# Redesigning a minibinder against pyocin immunity protein

The target is pyocin immunity protein from Pseudomonas.

Target sequence: MNQSIIDSWIERLGHPHASLVTLGHLQDIPLEVVFMGQESETATPQPGLELEFSTEPLILKCVHVNVIRTIPQDQPYQGTLPDRLQGLTTRKEVTEKFGLSPMSQPPLRMPTPLGDTGGWDVFAWENSNNVPTFVMFQYNTDLQVCDLAFFTEGI

Starting binder: MFSRLQLYDFKQYLKKFVRILEEELKKSGSDATVEAELVVSDEGVFEIIITIYDDEGAIILTFTLDLNDPDVKQSVRVKSAPRR

Backbone model:
């Protein structure tokens, strides 16, 4: 069983940014703010992997993984996914493995410039650090898994 | 719960849009910056405001996306700014 870097970050959910830097898990570089008025900041430790922190205090609340390029600027994560997610490429395969999601969104057509989406499914995720954790599978218009998000209730 | 999760998914999608727009501005030689803001009115209406600024901080363009209509049609409000 290979422990992925994704699994390592999932175990860090709920940890302060300062602790992650002090322990050497994350470089001490300025975090990014993309949306004004949102109390969150992001770091990108490697292509396709984004960490979202709450503000005051900065606490890791989401680990986002880009699996398939959906815009030209995407650089998909090239590493290993958690074992439970191996071989899951479509919404059908996700449903076959995890069952029906208790919290989901069917495909939704958004106006330009947002475009069409394939919807999403959320499931509980058992986290070894005992922090309540969830996984969201986000789908493109072909119902392929394009992004993953591992998050806590504060999302 | 759905509205919060819908907003998260939408925010991630919108982040990708902002990246596209910034890259296209950079390719055109522009020093313009792009900001996105999620605004929730007192009535619970969700809007995304995207604002493009020139290198001096003046607004070039603003447009708004209305998130509360299930058949959402893009609503764009354009404000002209002095050209550079």
């Amino acid at each position: 069983m290979n422990q992925s870097i994704i699994d390592s970050w999932i175990e860090r959910l709920g940890h302060p940014h300062a602790s992650l830097v002090t322990l050497g898990h994350l470089q001490d570089i300025p975090l990014e703010v993309v949306f004004m008025g949102q109390e969150s900041e992001t770091a990108t430790p490697q292509p396709g992997l984004e960490l979202e922190f709450s503000t005051e205090p900065l606490i890791l609340k989401c680990v986002h993984v880009n699996v398939i390029r959906t815009i030209p600027q995407d650089q998909p994560y090239q590493g290993t996914l958690p074992d439970r997610l191996q071989g899951l490429t479509t919404r059908k395969e996700v449903t076959e493995k995890f069952g029906l999601s208790p919290m989901s969104q069917p495909p939704l057509r958004m106006p330009t410039p947002l475009g069409d989406t394939g919807g999403w499914d959320v499931f509980a995720w058992e986290n070894s650090n005992n922090v309540p954790t969830f996984v969201m599978f986000q789908y493109n218009t072909d119902l392929q898994v394009c992004d993953l998000a591992f998050f806590t209730e504060g999302i | 719960m759905f509205s919060r999760l819908q907003l998260y998914d939408f925010k991630q999608y919108l982040k990708k849009f902002v990246r596209i727009l910034e890259e296209e501005l950079k390719k055109s030689g522009s020093d313009a910056t792009v900001e996105a803001e999620l605004v929730v009115s007192d009535e619970g209406v969700f809007e995304i405001i995207i604002t493009i600024y020139d290198d001096e901080g003046a607004i070039i363009l603003t447009f708004t996306l209305d998130l509360n209509d299930p058949d959402v049609k893009q609503s764009v409000r354009v404000k002209s700014a002095p050209r550079r």

Every structure and binding outcome here is a computed prediction, not a measurement.

## p.Leu5Ile and p.Leu14Lys

The first variant replaces two leucines in the binder's first helix. Neither has known partners, because the starting design cannot be placed reliably on the target. Computed binding goes down. The variant's placement is also uncertain, so contacts offer no explanation, and the starting design remains the incumbent.

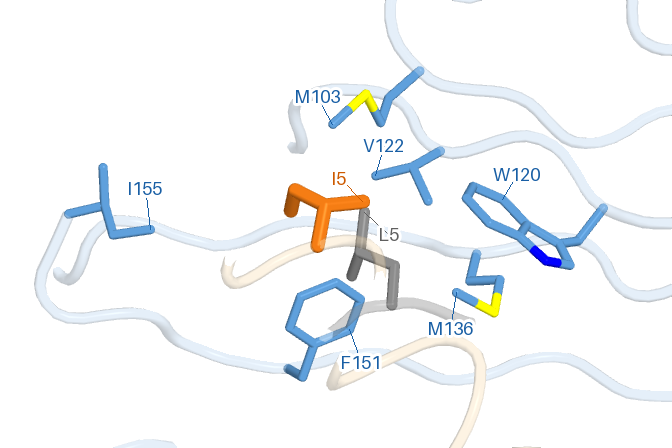
Binder replacement p.Leu5Ile, with the old side chain gray, the new one orange, and target residues including Trp120, Met136 and Phe151 blue. Here and below, any dashes link polar atoms that lie close in one sampled model; the text counts only contacts that most of the models share.

## p.Phe2Lys

Binder Phe2, at the start of the helix and also without assignable contacts, becomes lysine. This is predicted to boost binding, and the variant becomes the incumbent. The binder now docks convincingly, with Lys2 lying against target Trp120 and hydrogen bonding to the backbone of target Ser104. Lysine probably suits the spot because it combines a greasy stem with a polar tip.

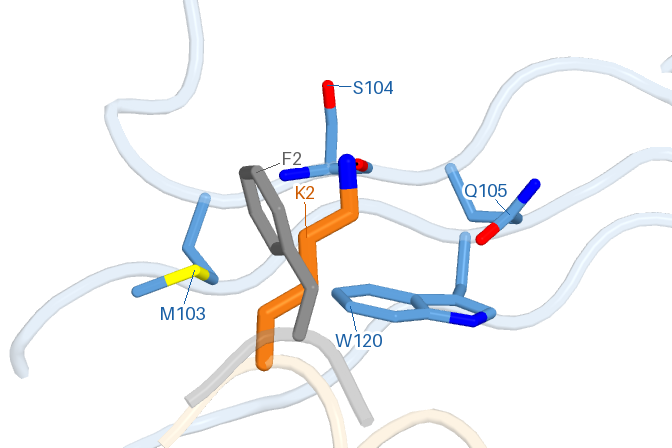
Replacement p.Phe2Lys beside target Ser104 and Trp120.

## p.Leu14Met and p.Asp71Gly

In the binder, helical Leu14 rests on target Phe35, while loop residue Asp71 has no steady partner. With methionine and glycine in their places, computed binding goes up, and both carry forward. Met14 reaches target Leu114 as well as Phe35, and binder Tyr13 and Ile48 pick up target Met110 and Phe35, respectively. Flexible methionine may fit this hydrophobic surface better, though either replacement could be responsible.

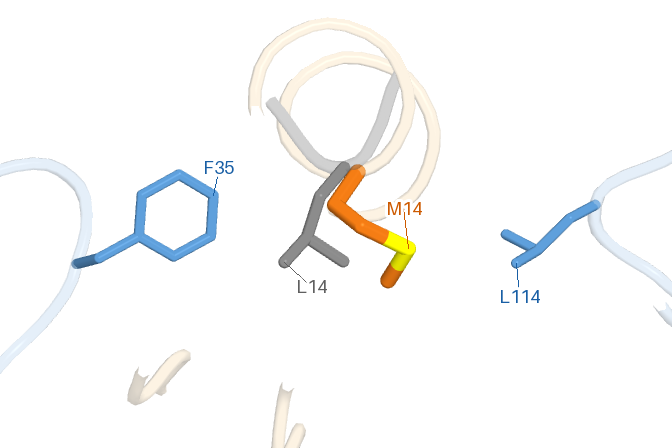
Replacement p.Leu14Met with target Phe35 and Leu114.

## p.Ile20Asn

Further along the helix, binder Ile20, which touches target Ile71, becomes asparagine. Predicted binding holds level, so the incumbent stays. Asn20 hydrogen bonds to target Gln73, and binder Arg19 gains salt bridges to target Glu32 and Glu50. These polar gains may merely offset the lost hydrophobic contact.

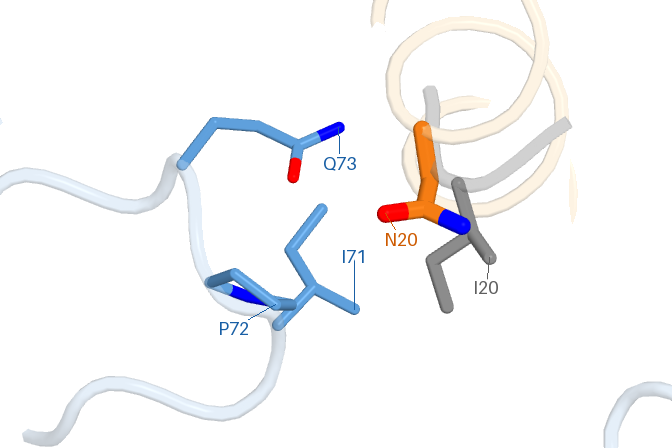
Replacement p.Ile20Asn near target Ile71 and Gln73.

## p.Arg4Lys

This variant puts lysine in place of the binder's helical Arg4, a hydrogen bond donor to the backbone of target Glu153. Computed binding hardly moves, and arginine is retained. Lys4 only grazes target Glu153 and Ile155, while binder Met14 loses target Leu114. Apparently the original hydrogen bond contributes little.

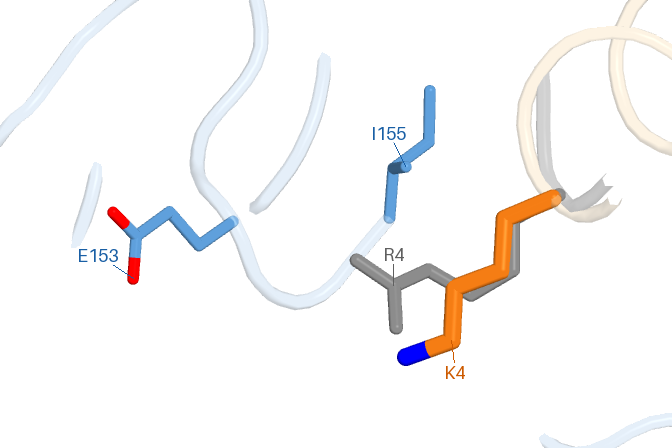
Replacement p.Arg4Lys beside target Glu153 and Ile155.

## p.Lys16Glu and p.Glu37Trp

On the binder's helix, Lys16 forms salt bridges with target Asp74 and Asp147, hydrogen bonds to Thr70 and leans on Ile71. Binder Glu37, in the first strand, touches target Met36. Changing them to glutamate and tryptophan is predicted to diminish binding sharply, and both replacements are dropped. No dependable docking remains. A negative charge facing the aspartates would plausibly be repelled, but the bulky tryptophan may contribute too.

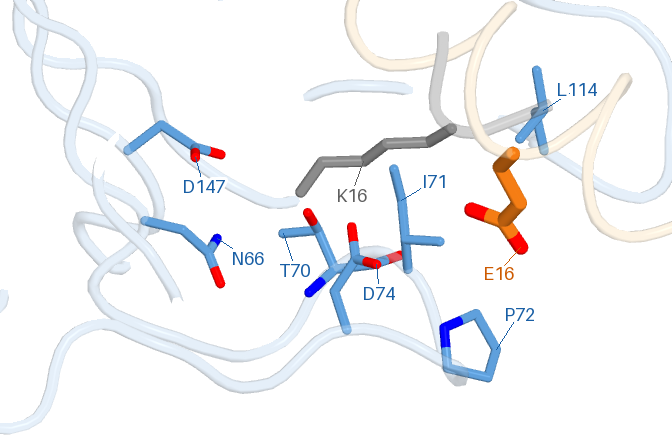
Replacement p.Lys16Glu among target Thr70, Ile71, Asp74 and Asp147.

## p.Lys16Ser and p.Glu23Ala

Here the binder's salt-bridging Lys16 becomes serine, and its helical Glu23, which just brushes target Gln73, becomes alanine. Computed binding goes far down, leaving the incumbent in place. The complex again cannot be modelled with confidence. Serine is uncharged and probably too short to reach lysine's partners, although its effect is not separated from alanine's.

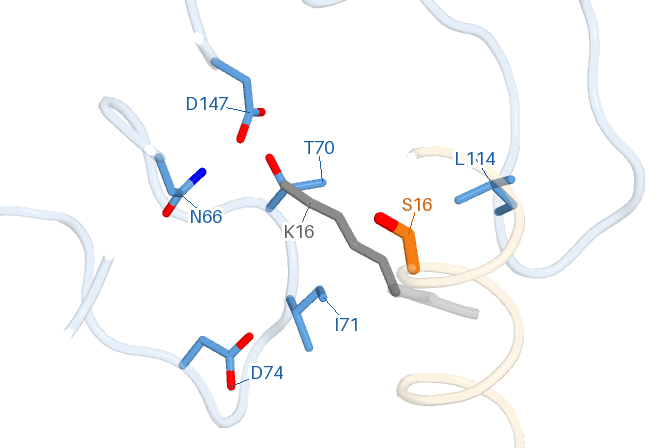
Replacement p.Lys16Ser with target Thr70, Asp74 and Asp147.

## p.Lys16Met and p.Glu35Asp

Methionine now replaces binder Lys16 opposite the target's aspartates, while aspartate replaces binder Glu35, a strand residue in faint contact with target Met36. The pair is predicted to diminish binding and is set aside. This variant also lacks a reliable placement. Methionine offers similar length without the charge, so the variants at this position together suggest that charge matters, though each carries a second replacement.

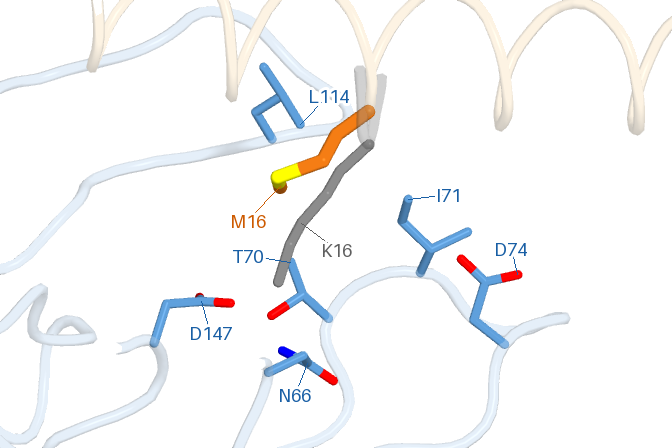
Replacement p.Lys16Met near target Ile71, Asp74 and Asp147.

## p.Phe17Tyr

Binder Phe17 sits on the helix against target Pro113 and Leu114, and tyrosine adds a hydroxyl to its ring. Computed binding goes up, making this the new incumbent. Tyr17 lies along the target loop from Pro111 to Pro113 and hydrogen bonds to the backbone of Thr112. Elsewhere, binder Tyr13 bonds to the backbone of target Pro111, binder Lys11 pairs with target Glu52, and binder Met1 meets target Met103. The hydroxyl likely helps by engaging exposed backbone while the ring continues to pack.

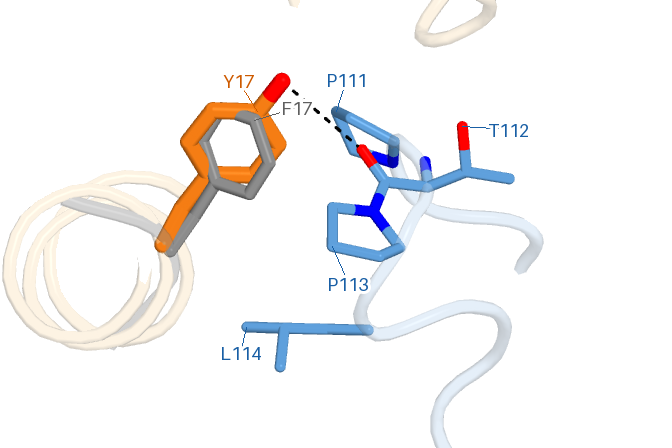
Replacement p.Phe17Tyr against target Pro111, Thr112, Pro113 and Leu114.

## p.Lys11Met and p.Lys79Pro

The binder's helical Lys11 touches target Phe35 and forms that salt bridge with Glu52, whereas its loop residue Lys79 makes no lasting contact. Replacing them with methionine and proline is predicted to boost binding, and both are kept.

Met11 holds on to target Phe35 without the salt bridge. Binder Gln6, Met14 and Lys16 gain packing with target Gln105, Met110 and Leu114, respectively. Meanwhile, binder Tyr13 gives up its hydrogen bonds to the target backbone, and Lys16 its bridge to target Asp147. A nonpolar neighbour may suit Phe35 better, but the proline's share is unknown.

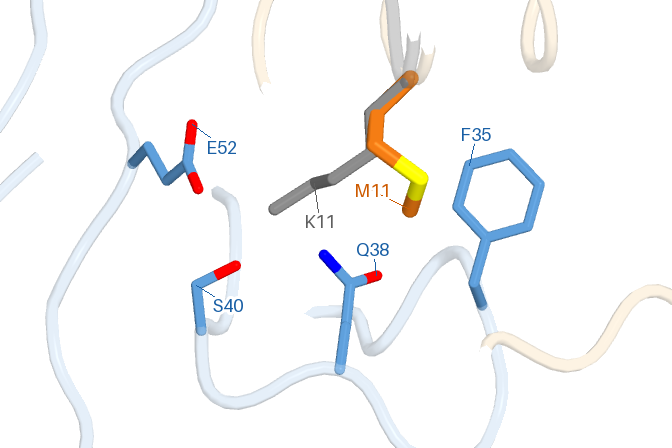
Replacement p.Lys11Met with target Phe35 and Glu52.

## p.Arg19Asp and p.Gln74Gly

Arg19, on the binder's helix, lies against target Ile71 and Gln73, bonds to the latter's backbone and forms a salt bridge with target Asp74. It becomes aspartate, while binder Gln74, a loop residue with no regular partner, becomes glycine. Computed binding goes down steeply, and neither is adopted. The binder no longer has a trustworthy position on the target. Repulsion from target Asp74 is a likely cause, though glycine cannot be excluded.

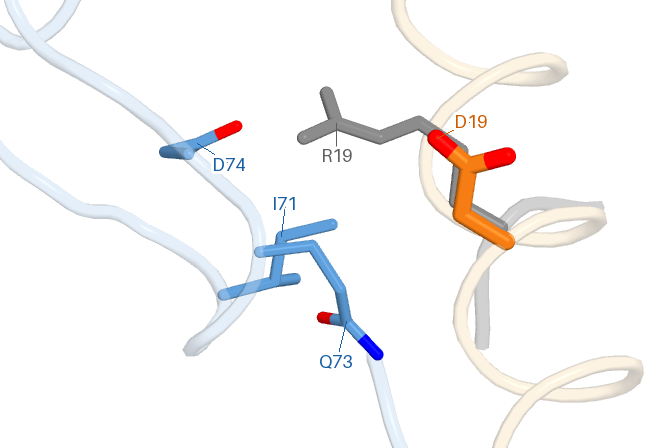
Replacement p.Arg19Asp, overlaid on the earlier design's pose, near target Ile71, Gln73 and Asp74.

## p.Ala36Val

In the binder's first strand, Ala36 touches target Phe35 and makes a backbone-to-backbone hydrogen bond with target Met36. Valine here is predicted to diminish binding greatly, so alanine stays. Both interactions survive, and binder Arg19 loses its bond to the backbone of target Gln73, which hardly explains so large a drop. Perhaps the branched side chain crowds a tight junction.

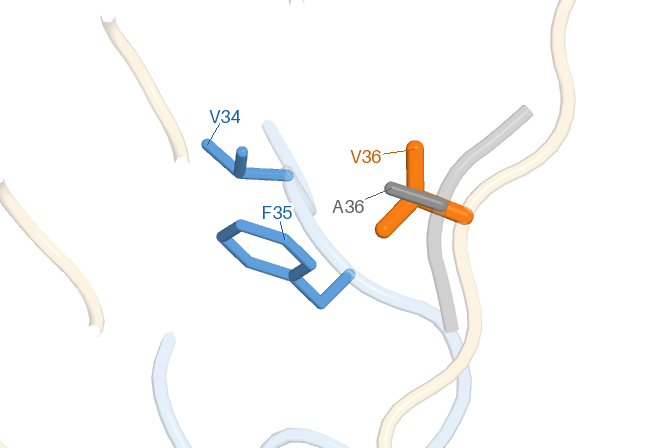
Replacement p.Ala36Val beside target Val34 and Phe35.

## p.Tyr13Gln

Glutamine replaces binder Tyr13, a helix residue nestled against target Met110 and Thr117. Computed binding is essentially unchanged, and the incumbent stands. Gln13 keeps both neighbours. Binder Lys16 and Arg19 gain salt bridges to target Asp147 and Glu50, but binder Phe10 and Tyr17 lose some packing and Arg19 a hydrogen bond. The changes may cancel out.

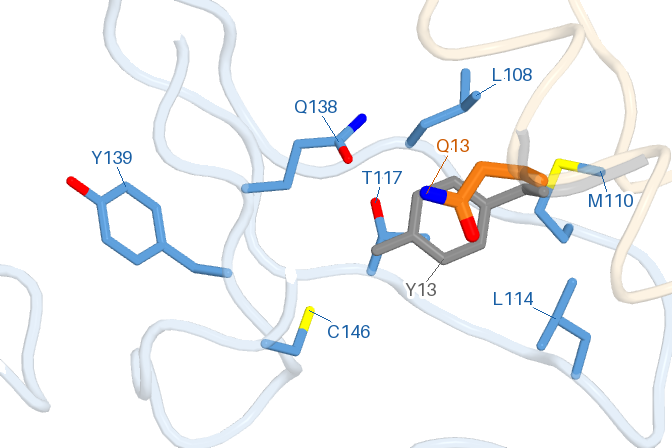
Replacement p.Tyr13Gln among target Met110, Leu114 and Thr117.

## p.Tyr13Gln and p.Ala36Gly

The same replacement now accompanies glycine at binder Ala36, the strand residue touching target Phe35 and Met36. The pair leaves predicted binding about where it was and is not carried forward. Gly36 keeps the backbone bond to Met36 but loses Phe35, which binder Val18 now contacts. Set beside the valine result, this suggests that position 36 tolerates shrinking better than growing.

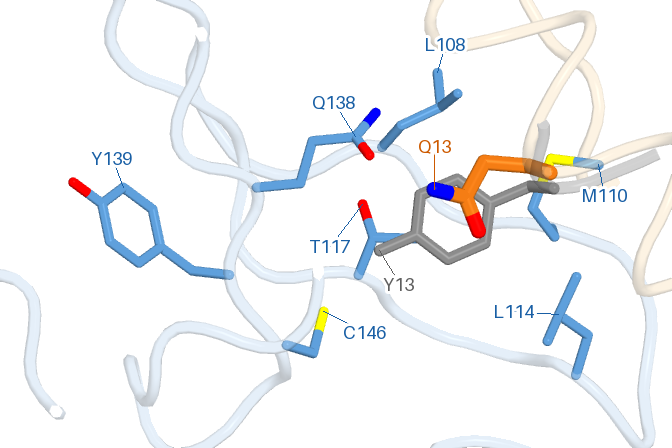
Replacement p.Tyr13Gln in the paired variant, with target Met110 and Thr117.

## p.Val39Thr

Binder Val39, a first-strand residue without consistent target contact, becomes threonine. Computed binding stays flat, and valine remains. Threonine finds no partner either, which probably explains the indifference.

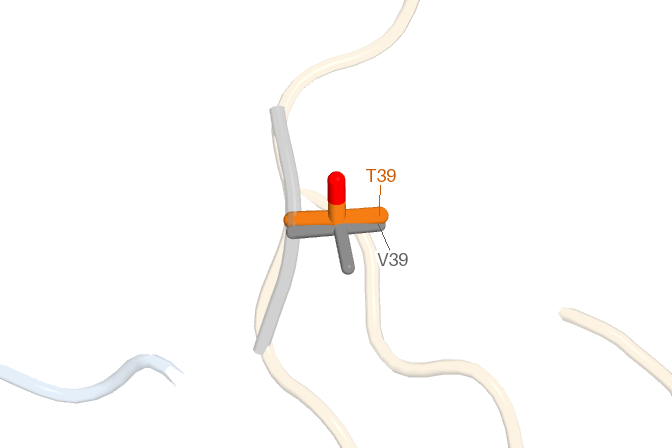
Replacement p.Val39Thr, with no target residue near enough to draw.

## p.Leu65Tyr

On the binder's third strand, Leu65 meets target Pro111. Switching to tyrosine makes little difference to predicted binding, so the incumbent is retained. Tyr65 touches the same proline, with minor packing shifts elsewhere, suggesting that either side chain can cover it.

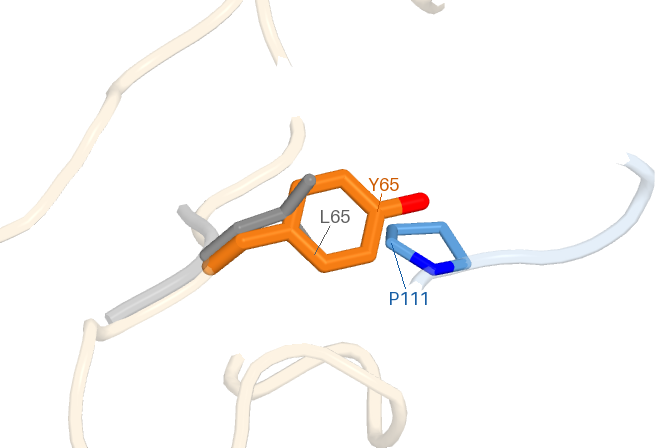
Replacement p.Leu65Tyr next to target Pro111.

## The final design

The best design combines p.Phe2Lys, p.Lys11Met, p.Leu14Met, p.Phe17Tyr, p.Asp71Gly and p.Lys79Pro. Its computed binding is far above that of the start, and its interface is modelled with confidence.

Final binder: MKSRLQLYDFMQYMKKYVRILEEELKKSGSDATVEAELVVSDEGVFEIIITIYDDEGAIILTFTLDLNDPGVKQSVRVPSAPRR

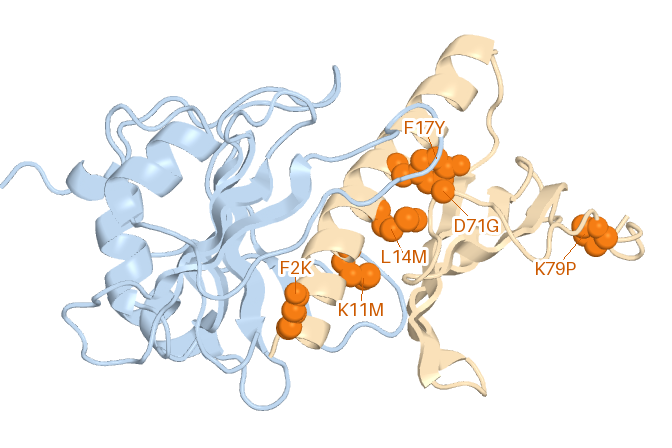
The final complex, with the target pale blue, the binder pale orange and side chains that differ from the start as orange spheres.

## What this target wants from a binder

The predictions favor a helix that covers hydrophobic patches and presents positive charges to acidic ones. Near its start, binder Leu5 and Tyr8 sit on the target's strands around Met136, and lysine is preferred to phenylalanine at position 2. In the middle, binder Met11 and Met14 cover target Phe35, although neither was tested alone. At binder position 17, tyrosine is favored over phenylalanine against the target's proline-rich loop.

Binder positions 16 and 19 appear to need long, positive side chains facing target Asp74. Alongside the helix, binder Ala36 and Leu38 pair their backbones with target Met36, and position 36 is best kept small.

The predictions argue against removing or reversing those positive charges, with the caveat that each such variant had a second replacement, and against branched bulk at position 36. Binder positions 4, 13, 20, 39 and 65 tolerate the alternatives tried, and extra salt bridges do not necessarily raise computed binding.